Improving a nanobody against a GAF domain-containing protein, swap by swap

The target is a GAF domain-containing protein from Tumebacillus: MLHVHTRIQRELDRLRTEIEVDFVAIALTDPTEHVIRFRFVSGNRNDRYKRIVLRPGKGLAGTVIRMGRPLLMQFTEPKSLDDPREYSILLAEGLKSLVGVPMEADGGCVPSMMLVGCRSYREFSNEDVARILAKANELRAWIHRHDFPVYSKEKGHEGVNP

The starting binder is a nanobody (VHH): QVQLVESGGGLVQAGGSLRLSCAASGLAFSDYIMGWFRQAPGKEREFVAAITWDGSTRYADSVKGRFTISRDNSKNTQYLQMNSLKPEDTAVYYCAASQYIRIGNSTQYDYWGQGTQVTVSS

Predicted complex (target, then binder):
Amino acid sequence: MLHVHTRIQRELDRLRTEIEVDFVAIALTDPTEHVIRFRFVSGNRNDRYKRIVLRPGKGLAGTVIRMGRPLLMQFTEPKSLDDPREYSILLAEGLKSLVGVPMEADGGCVPSMMLVGCRSYREFSNEDVARILAKANELRAWIHRHDFPVYSKEKGHEGVNP
Amino acid sequence: QVQLVESGGGLVQAGGSLRLSCAASGLAFSDYIMGWFRQAPGKEREFVAAITWDGSTRYADSVKGRFTISRDNSKNTQYLQMNSLKPEDTAVYYCAASQYIRIGNSTQYDYWGQGTQVTVSS
Repeated sequence: MLHVHTRIQRELDRLRTEIEVDFVAIALTDPTEHVIRFRFVSGNRNDRYKRIVLRPGKGLAGTVIRMGRPLLMQFTEPKSLDDPREYSILLAEGLKSLVGVPMEADGGCVPSMMLVGCRSYREFSNEDVARILAKANELRAWIHRHDFPVYSKEKGHEGVNP
Repeated sequence: QVQLVESGGGLVQAGGSLRLSCAASGLAFSDYIMGWFRQAPGKEREFVAAITWDGSTRYADSVKGRFTISRDNSKNTQYLQMNSLKPEDTAVYYCAASQYIRIGNSTQYDYWGQGTQVTVSS
């Protein structure tokens, strides 16, 4: 369990450097409470992400998960949002541009997404989005092995799924 | 191969209305976010409105309450109903399509029409 969390964290830190962004996060759906929470972050400036709880289909993460497609946001000014609570992570981290991508699910898996963002204006190309999506799908394979198993109290099953 | 064609532009008095249409060929609207942008002389192209494949809409603050975006998937066409037009709405209006949800000022849409002129006289 701790080994997998540490590896996921390392991969997020690496991705943040490789694509030269300020912030990376993974949000997971909790199937018991049917809420979405940010479980992994890299480059955060505060701990507000820990208190963000989203209903399905709500906010940036809920929208990406519901639609199953990438979402891009770019602002020259941090305003013109319909409901600031729906974009709490953007406000909490001061993001001016971001990409949210769905993380591929293996049927029956908890829905999840990865967010990448900058505190300055930046345009993300289709090539950037494809690279971010590919990385998200790599990390999903690791998270899938350790999300909410049906019978196990301890999530550290031995072996690696193929 | 993909074409987006705008129509419905023209000259109108302040306070008047226009309806823009954008017909698409080579793509199915059910797979895309459709949007409208505009560009006034000497200014950068700016976001006006967008509609997702599930019907959710977004608008720039400057047009909220006055403009309405809609779509008809059976005709592969989207519309922009523009009411209470102001001289400041004068611009070339562009139809655009994106396979990703885009919020804010992004102009990285995948496909663009050639534009239709809207002129609002005072």

Residues are numbered sequentially along each chain, not by an antibody numbering scheme. Every structure and binding outcome here comes from computation rather than experiment.

The site centers on a target strand running from L71 to Q74. Around it lie the target's helical residues R66, M67, N126 and V129 and its loop residues R69, P70 and E123. In the starting model, the binder's CDR3 loop pairs with the strand: I101 makes backbone hydrogen bonds to target P70 and L72, and I103 does the same with target L72 and Q74. CDR2 rests against target R66, M67 and R69, and CDR1 also reaches R69. Each trial starts from the best design so far and is compared with it.

Trial 1 makes two swaps, W53H in CDR2 and I103W in CDR3. According to the prediction, this variant binds the target better than the starting design. H53 lies against target M67 and R69, as the tryptophan did. W103 keeps the isoleucine's backbone bonds and its packing against target L71 and M73. Elsewhere, binder I33 now meets target R69, binder T52 meets target M67, and binder R58 forms a salt bridge with target D82. A broad indole ring may cover the hydrophobic strand better than isoleucine does, but the swaps arrive together, so neither can take the credit alone. Both are carried forward.

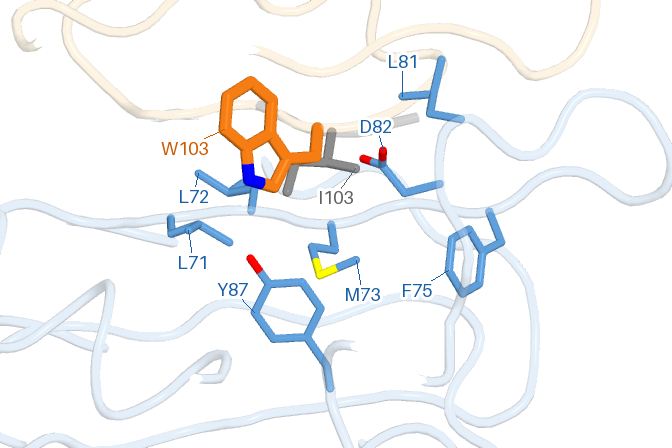
The I103W swap, with the old side chain in gray, the new one in orange and target residues including L71, M73 and Y87 in blue. Throughout, dashed lines are the polar contacts of just the one model drawn; only those that persist from model to model count as bonds in the text.

Trial 2 tries G104K in CDR3. Its predicted interface with the target is worse than that of the best design so far. The glycine only grazes target Q74, and the lysine variant cannot be placed on the target reliably, so there are no new contacts to read. Glycine allows backbone shapes that other residues resist, which may matter right beside the paired strand. G104 stays.

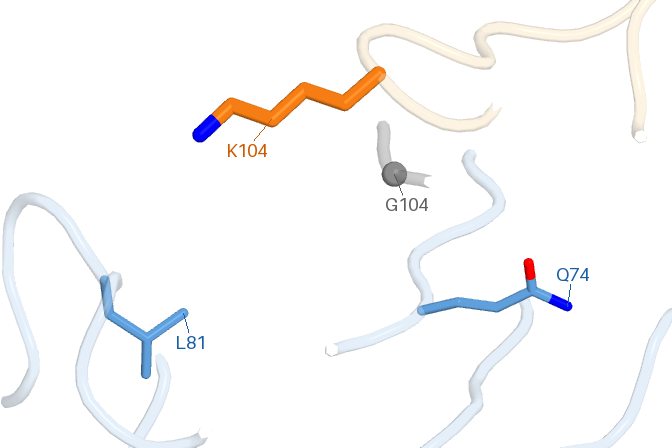
The G104K swap beside target Q74 and L81.

Trial 3 swaps in G104P, and the nanobody ends up a weaker binder in the prediction. Proline brushes target Q74 and F75. Binder D31 regains a salt bridge to target R69 that it had at the start, but binder I33 comes away from R69, and binder R58 and T107 lose their hydrogen bonds to target Y87 and E123, respectively. Such scattered changes suggest that a rigid residue here alters how the whole binder sits. The swap is dropped.

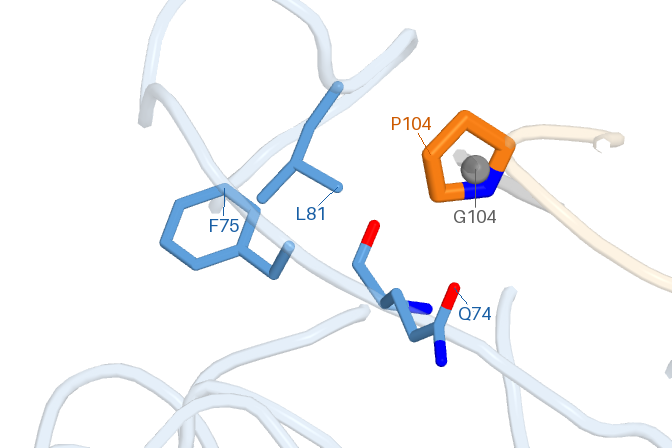
The G104P swap with target Q74, F75 and L81.

Trial 4 makes the CDR3 swap Y100V. The variant is predicted to bind far worse than the best design so far. The tyrosine lies across target P70, L72, N126 and V129, a patch where loop, strand and helix meet. With valine, the model finds no dependable binding position. Valine is hydrophobic but short and branched, and probably cannot span the surface that a flat aromatic ring covers. Y100 is kept.

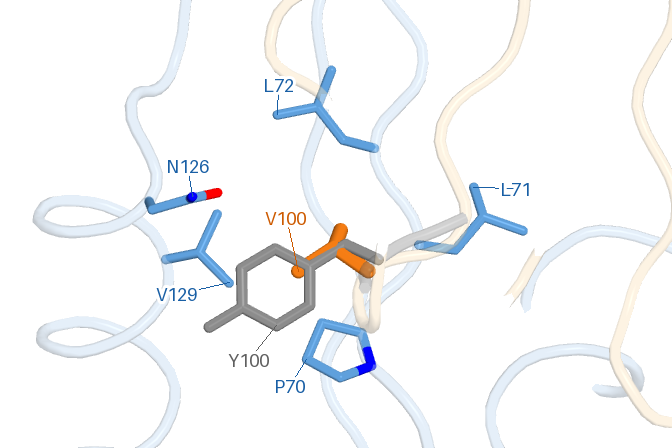
The Y100V swap among target P70, L71, L72, N126 and V129.

Trial 5 combines R58S in CDR2 with Y100R in CDR3. The computed interface is far worse than that of the best design so far. Before the swaps, R58 forms salt bridges with target D82 and E86 and a hydrogen bond to Y87, while Y100 covers its usual patch. Afterward, the binder's placement is uncertain. Serine cannot make those salt bridges, and arginine at 100 brings a charge to a largely nonpolar surface. Either could be responsible, and neither is retained.

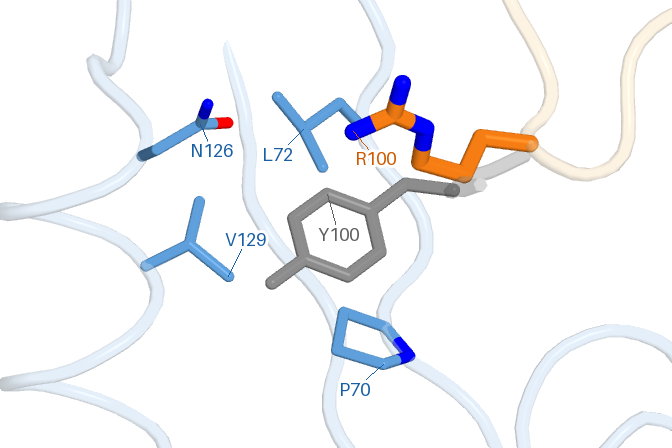
The Y100R swap with target P70, L72, N126 and V129.

Trial 6 puts R102G into CDR3, and the result is a much weaker predicted binder. The arginine leans on target L72 and hydrogen bonds to target N126 and the backbone of F124. The glycine variant yields no trustworthy complex. Removing the side chain gives up these interactions and may also loosen the backbone between binder residues 101 and 103, which both pair with the target strand. R102 remains.

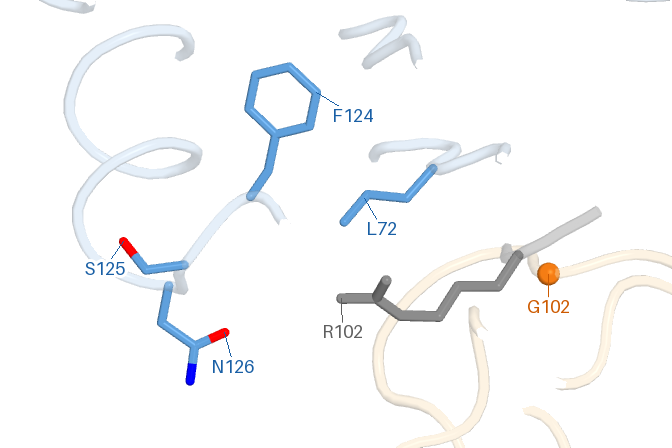
The R102G swap near target L72, F124, S125 and N126.

Trial 7 tests I33R in CDR1. According to the prediction, it binds far worse than the best design so far. The isoleucine rests against target R69, whereas the arginine variant has no clear position on the target. A plausible reading is that the swap sets one positive charge beside another, where there had been a neutral contact. It is discarded.

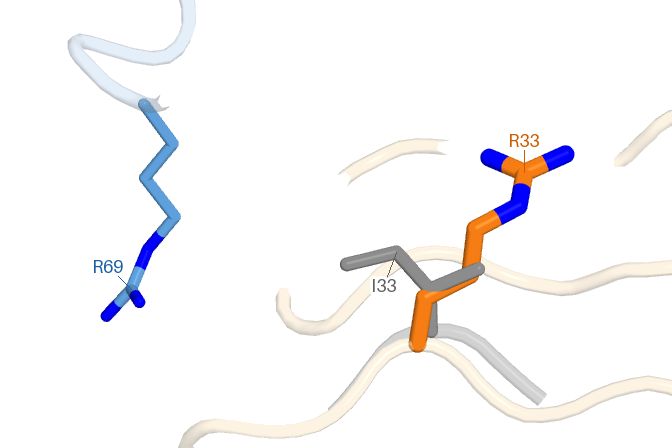
The I33R swap next to target R69.

Trial 8 pairs I33Y in CDR1 with N105P in CDR3. The modelled interface is far better than that of the best design so far. Neither new residue does much directly. Y33 gives up the isoleucine's contact with target R69 and finds no lasting partner. P105 only skims target Q74 and T76, whereas the asparagine had a backbone hydrogen bond to target Y121.

The gains appear elsewhere: binder W103 now also reaches target G59 and L60, and binder D31 forms its salt bridge with target R69. Meanwhile, binder R58 lets go of target D82 and Y87, and binder Q99 loses a backbone hydrogen bond to target R69. Proline restricts the backbone and might hold CDR3 in a shape that seats W103 more deeply, but this trial cannot separate its effect from the tyrosine's. Both swaps are carried forward.

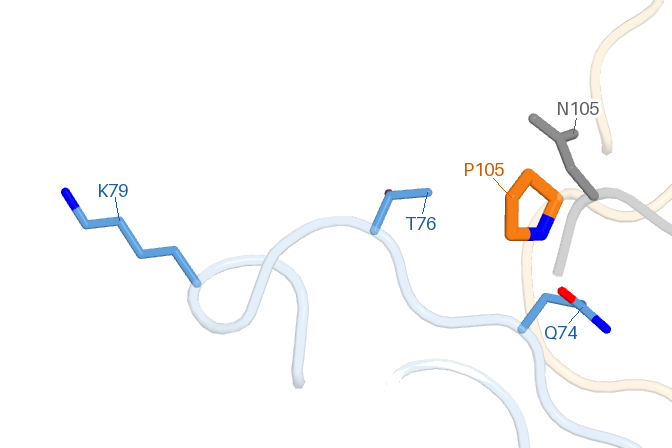
The N105P swap with target Q74, T76 and K79.

Trial 9 swaps in Y100S, and the binder is expected to end up far weaker. The tyrosine still covers target P70, L72, N126 and V129 in the updated design, and the serine variant cannot be positioned with confidence. Serine offers a hydroxyl without the ring that carries it out to the target. Read alongside valine, this suggests that the ring's size and flat face are what the patch needs. The tyrosine stays.

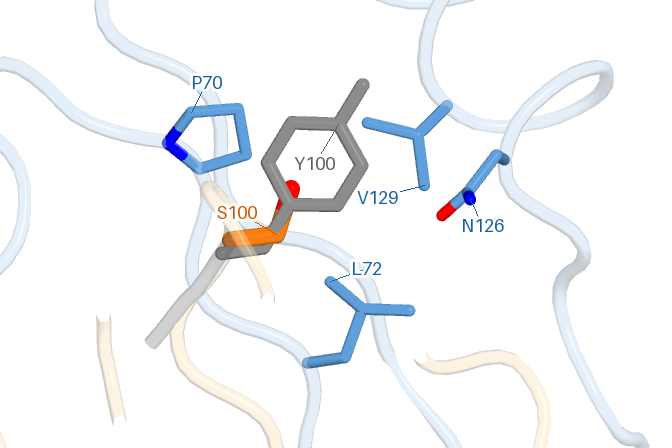
The Y100S swap among target P70, L72, N126 and V129.

Trial 10 makes R102S in CDR3. The prediction has this variant binding far worse than the best design so far. Here the arginine touches target L72 and N126 only lightly, yet replacing it leaves no reliable model of the complex. Those faint contacts do not explain so large a loss. Since glycine and serine both fare badly, the long side chain may support the loop's shape, or its charge may matter. R102 is kept.

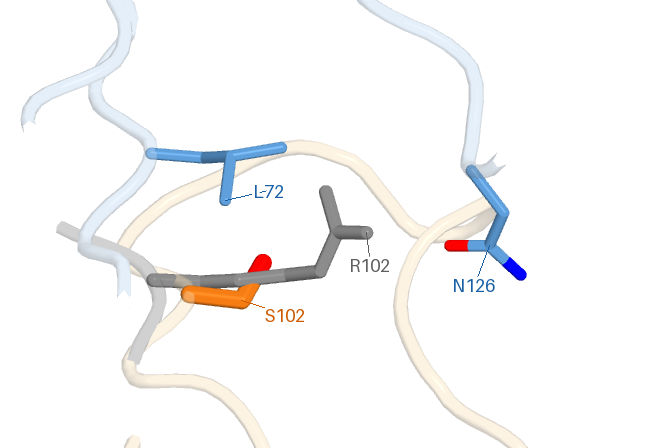
The R102S swap beside target L72 and N126.

Trial 11 changes two CDR3 residues with Y100I and W103T. The predicted interface is much poorer than that of the best design so far. Y100 spans its patch, and W103 by now nestles among target G59, L60, T63, L71, M73 and Y87. With both rings replaced by small branched side chains, the binder has no settled position. Threonine could in principle make the same backbone bonds as tryptophan, so lost packing is the likelier cause, though the share due to each swap is unknown. Both are dropped.

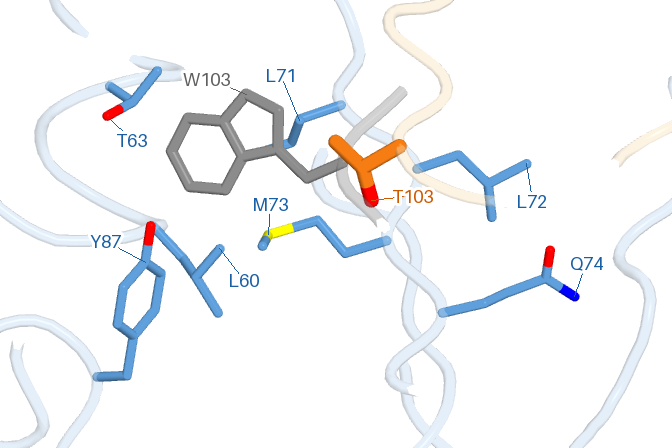
The W103T swap with target residues including L60, T63, L71, M73 and Y87.

Trial 12 brings G104A into CDR3, and the nanobody comes out a far weaker binder in the model. Glycine grazes target Q74, alanine grazes M73 and Q74, and binder R102 gains packing against target L72. Nothing in these contacts accounts for the drop. Lysine, proline and alanine all fall short here, which points to a need for glycine's backbone freedom or its very small size. G104 remains.

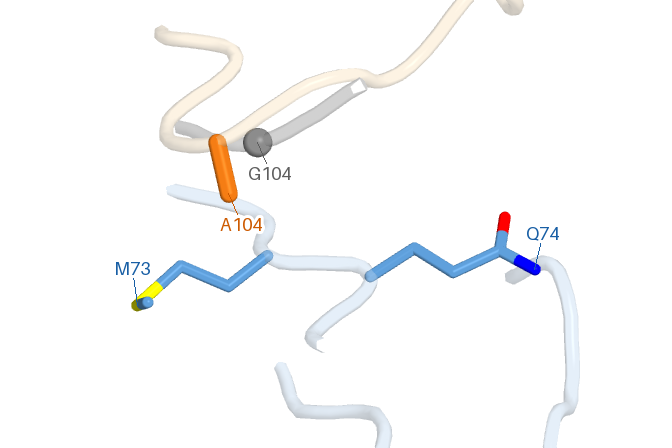
The G104A swap next to target M73 and Q74.

Trial 13 tries D110T, near the end of CDR3. According to the prediction, the variant binds far worse than the best design so far. Aspartate hydrogen bonds to target N126, which threonine hardly reaches. Binder R102 picks up a hydrogen bond to N126, and binder Y33 meets target R69, but binder H53 loses its hold on R69 and binder W103 slips off target G59. The carboxylate, a good partner for an asparagine amide, may help keep the binder aligned across the site. The swap is set aside.

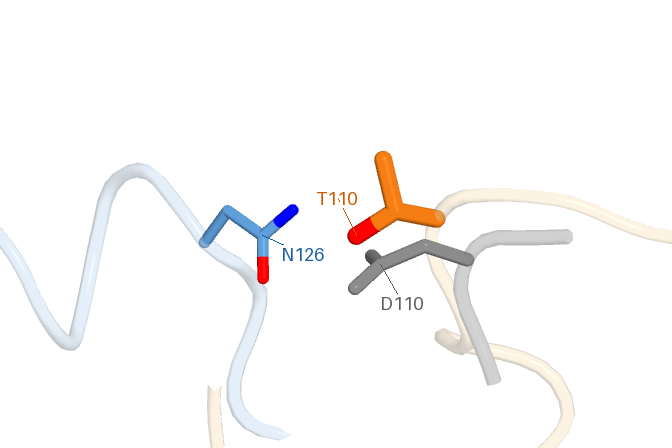
The D110T swap beside target N126.

Trial 14 tests S106Y in CDR3. Its computed interface is worse than that of the best design so far. Serine hydrogen bonds to target E123, while tyrosine lies against target Q74 instead. A short hydroxyl well placed beside a carboxylate seems to be worth more on this polar edge than the extra surface of a ring. S106 stays.

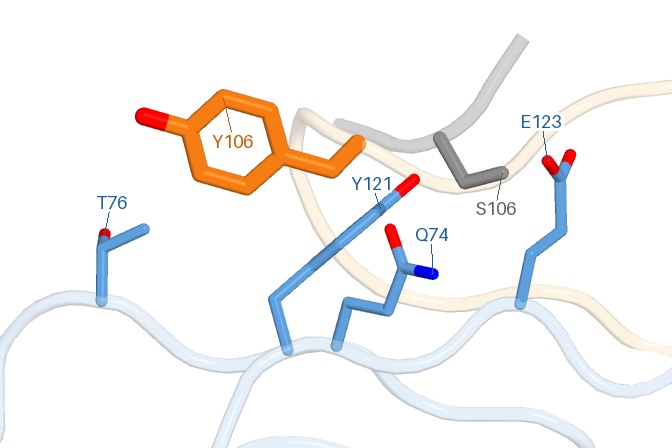
The S106Y swap with target Q74, T76, Y121 and E123.

Trial 15 swaps D54L into CDR2, and predicted binding ends up far weaker. The aspartate forms a salt bridge with target R66 and rests on target M67. Leucine keeps only the methionine contact. Binder H53 also loses its hydrogen bond to target R69 and binder W103 its contact with target G59, although binder R102 gains a hydrogen bond to target N126. With two target arginines nearby, a negative charge probably does work that hydrophobic packing cannot replace. D54 is retained.

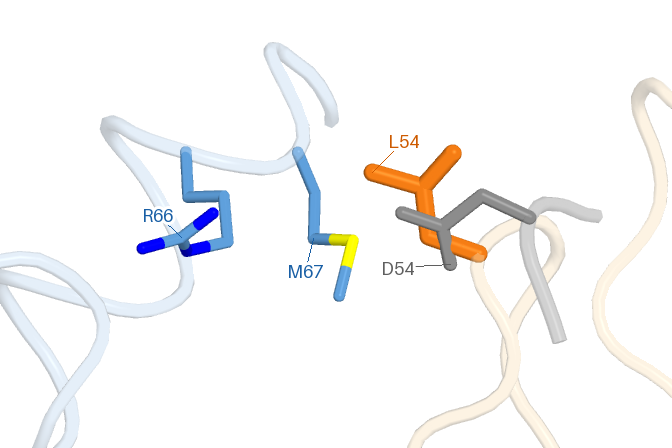
The D54L swap near target R66 and M67.

Trial 16 makes T52S in CDR2. This variant is predicted to bind better than the best design so far. Threonine presses against target M67, while serine, one methyl group smaller, only brushes it. No new contact appears to explain the gain. Removing the methyl may ease crowding where binder H53 and D54 also meet that methionine. The swap is carried forward.

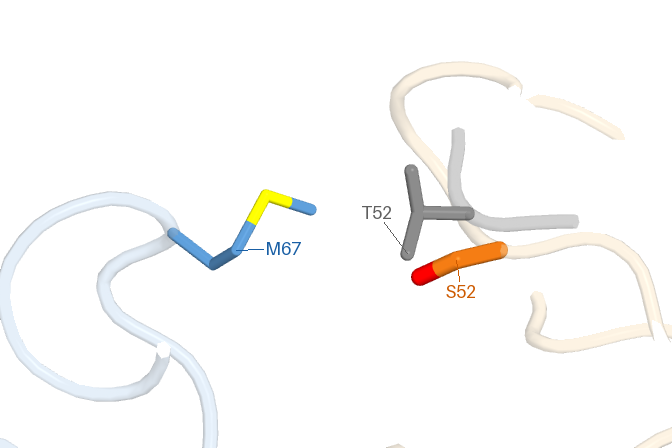
The T52S swap next to target M67.

Trial 17 combines Y100W and S106A in CDR3. The modelled interface is worse than that of the best design so far. Tryptophan covers target P70, L72, N126 and V129 just as tyrosine does, which fits the idea that this patch suits an aromatic ring. Alanine loses the serine's hydrogen bond to target E123 and makes only glancing contact with target Q74. That bond also disappears with S106Y, making it a reasonable suspect, but the bulkier ring at 100 could carry its own cost. Neither swap is kept.

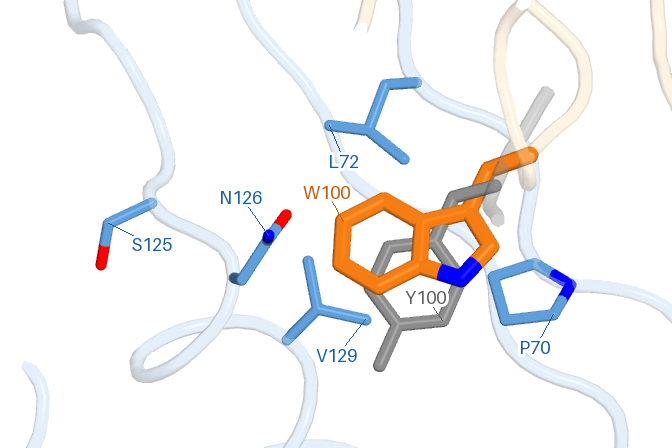
The Y100W swap among target P70, L72, S125, N126 and V129.

The best design overall is the one from trial 16, carrying I33Y, T52S, W53H, I103W and N105P. It is predicted to bind far better than the starting nanobody, and its interface is modelled with confidence.

Its sequence is: QVQLVESGGGLVQAGGSLRLSCAASGLAFSDYYMGWFRQAPGKEREFVAAISHDGSTRYADSVKGRFTISRDNSKNTQYLQMNSLKPEDTAVYYCAASQYIRWGPSTQYDYWGQGTQVTVSS

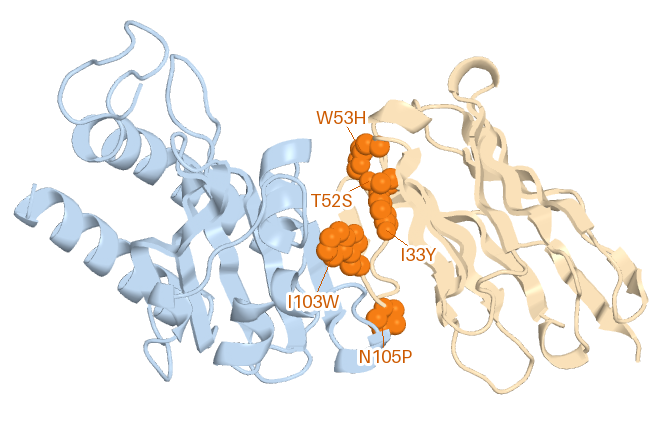
The whole final complex, with the target in pale blue, the binder in pale orange and the side chains that differ from the start as orange spheres.

Against this target, the predictions favor a CDR3 that pairs with the target strand through the backbones of binder residues 101 and 103 and lays large rings on the neighboring surfaces. Binder Y100 covers the patch around target P70, L72 and V129. Binder I101, never varied, sits against target M67 and L71, and binder W103 fills the space between the strand and target G59, L60, T63 and Y87. Arginine at 102 and glycine at 104 are favored despite their light contacts, perhaps because they shape the loop. H53 with W103, and Y33 with P105, are supported only as pairs.

Around this core, the predictions favor short polar side chains matched to their partners: binder D54 for target R66, binder S106 for target E123 and binder D110 for target N126, with serine preferred to threonine at 52. They argue against small or nonaromatic residues at binder position 100, trimming the side chain at 102, replacing the glycine at 104, placing an arginine at 33 beside target R69, and trading the rim's salt bridge or hydrogen bonds for hydrophobic bulk.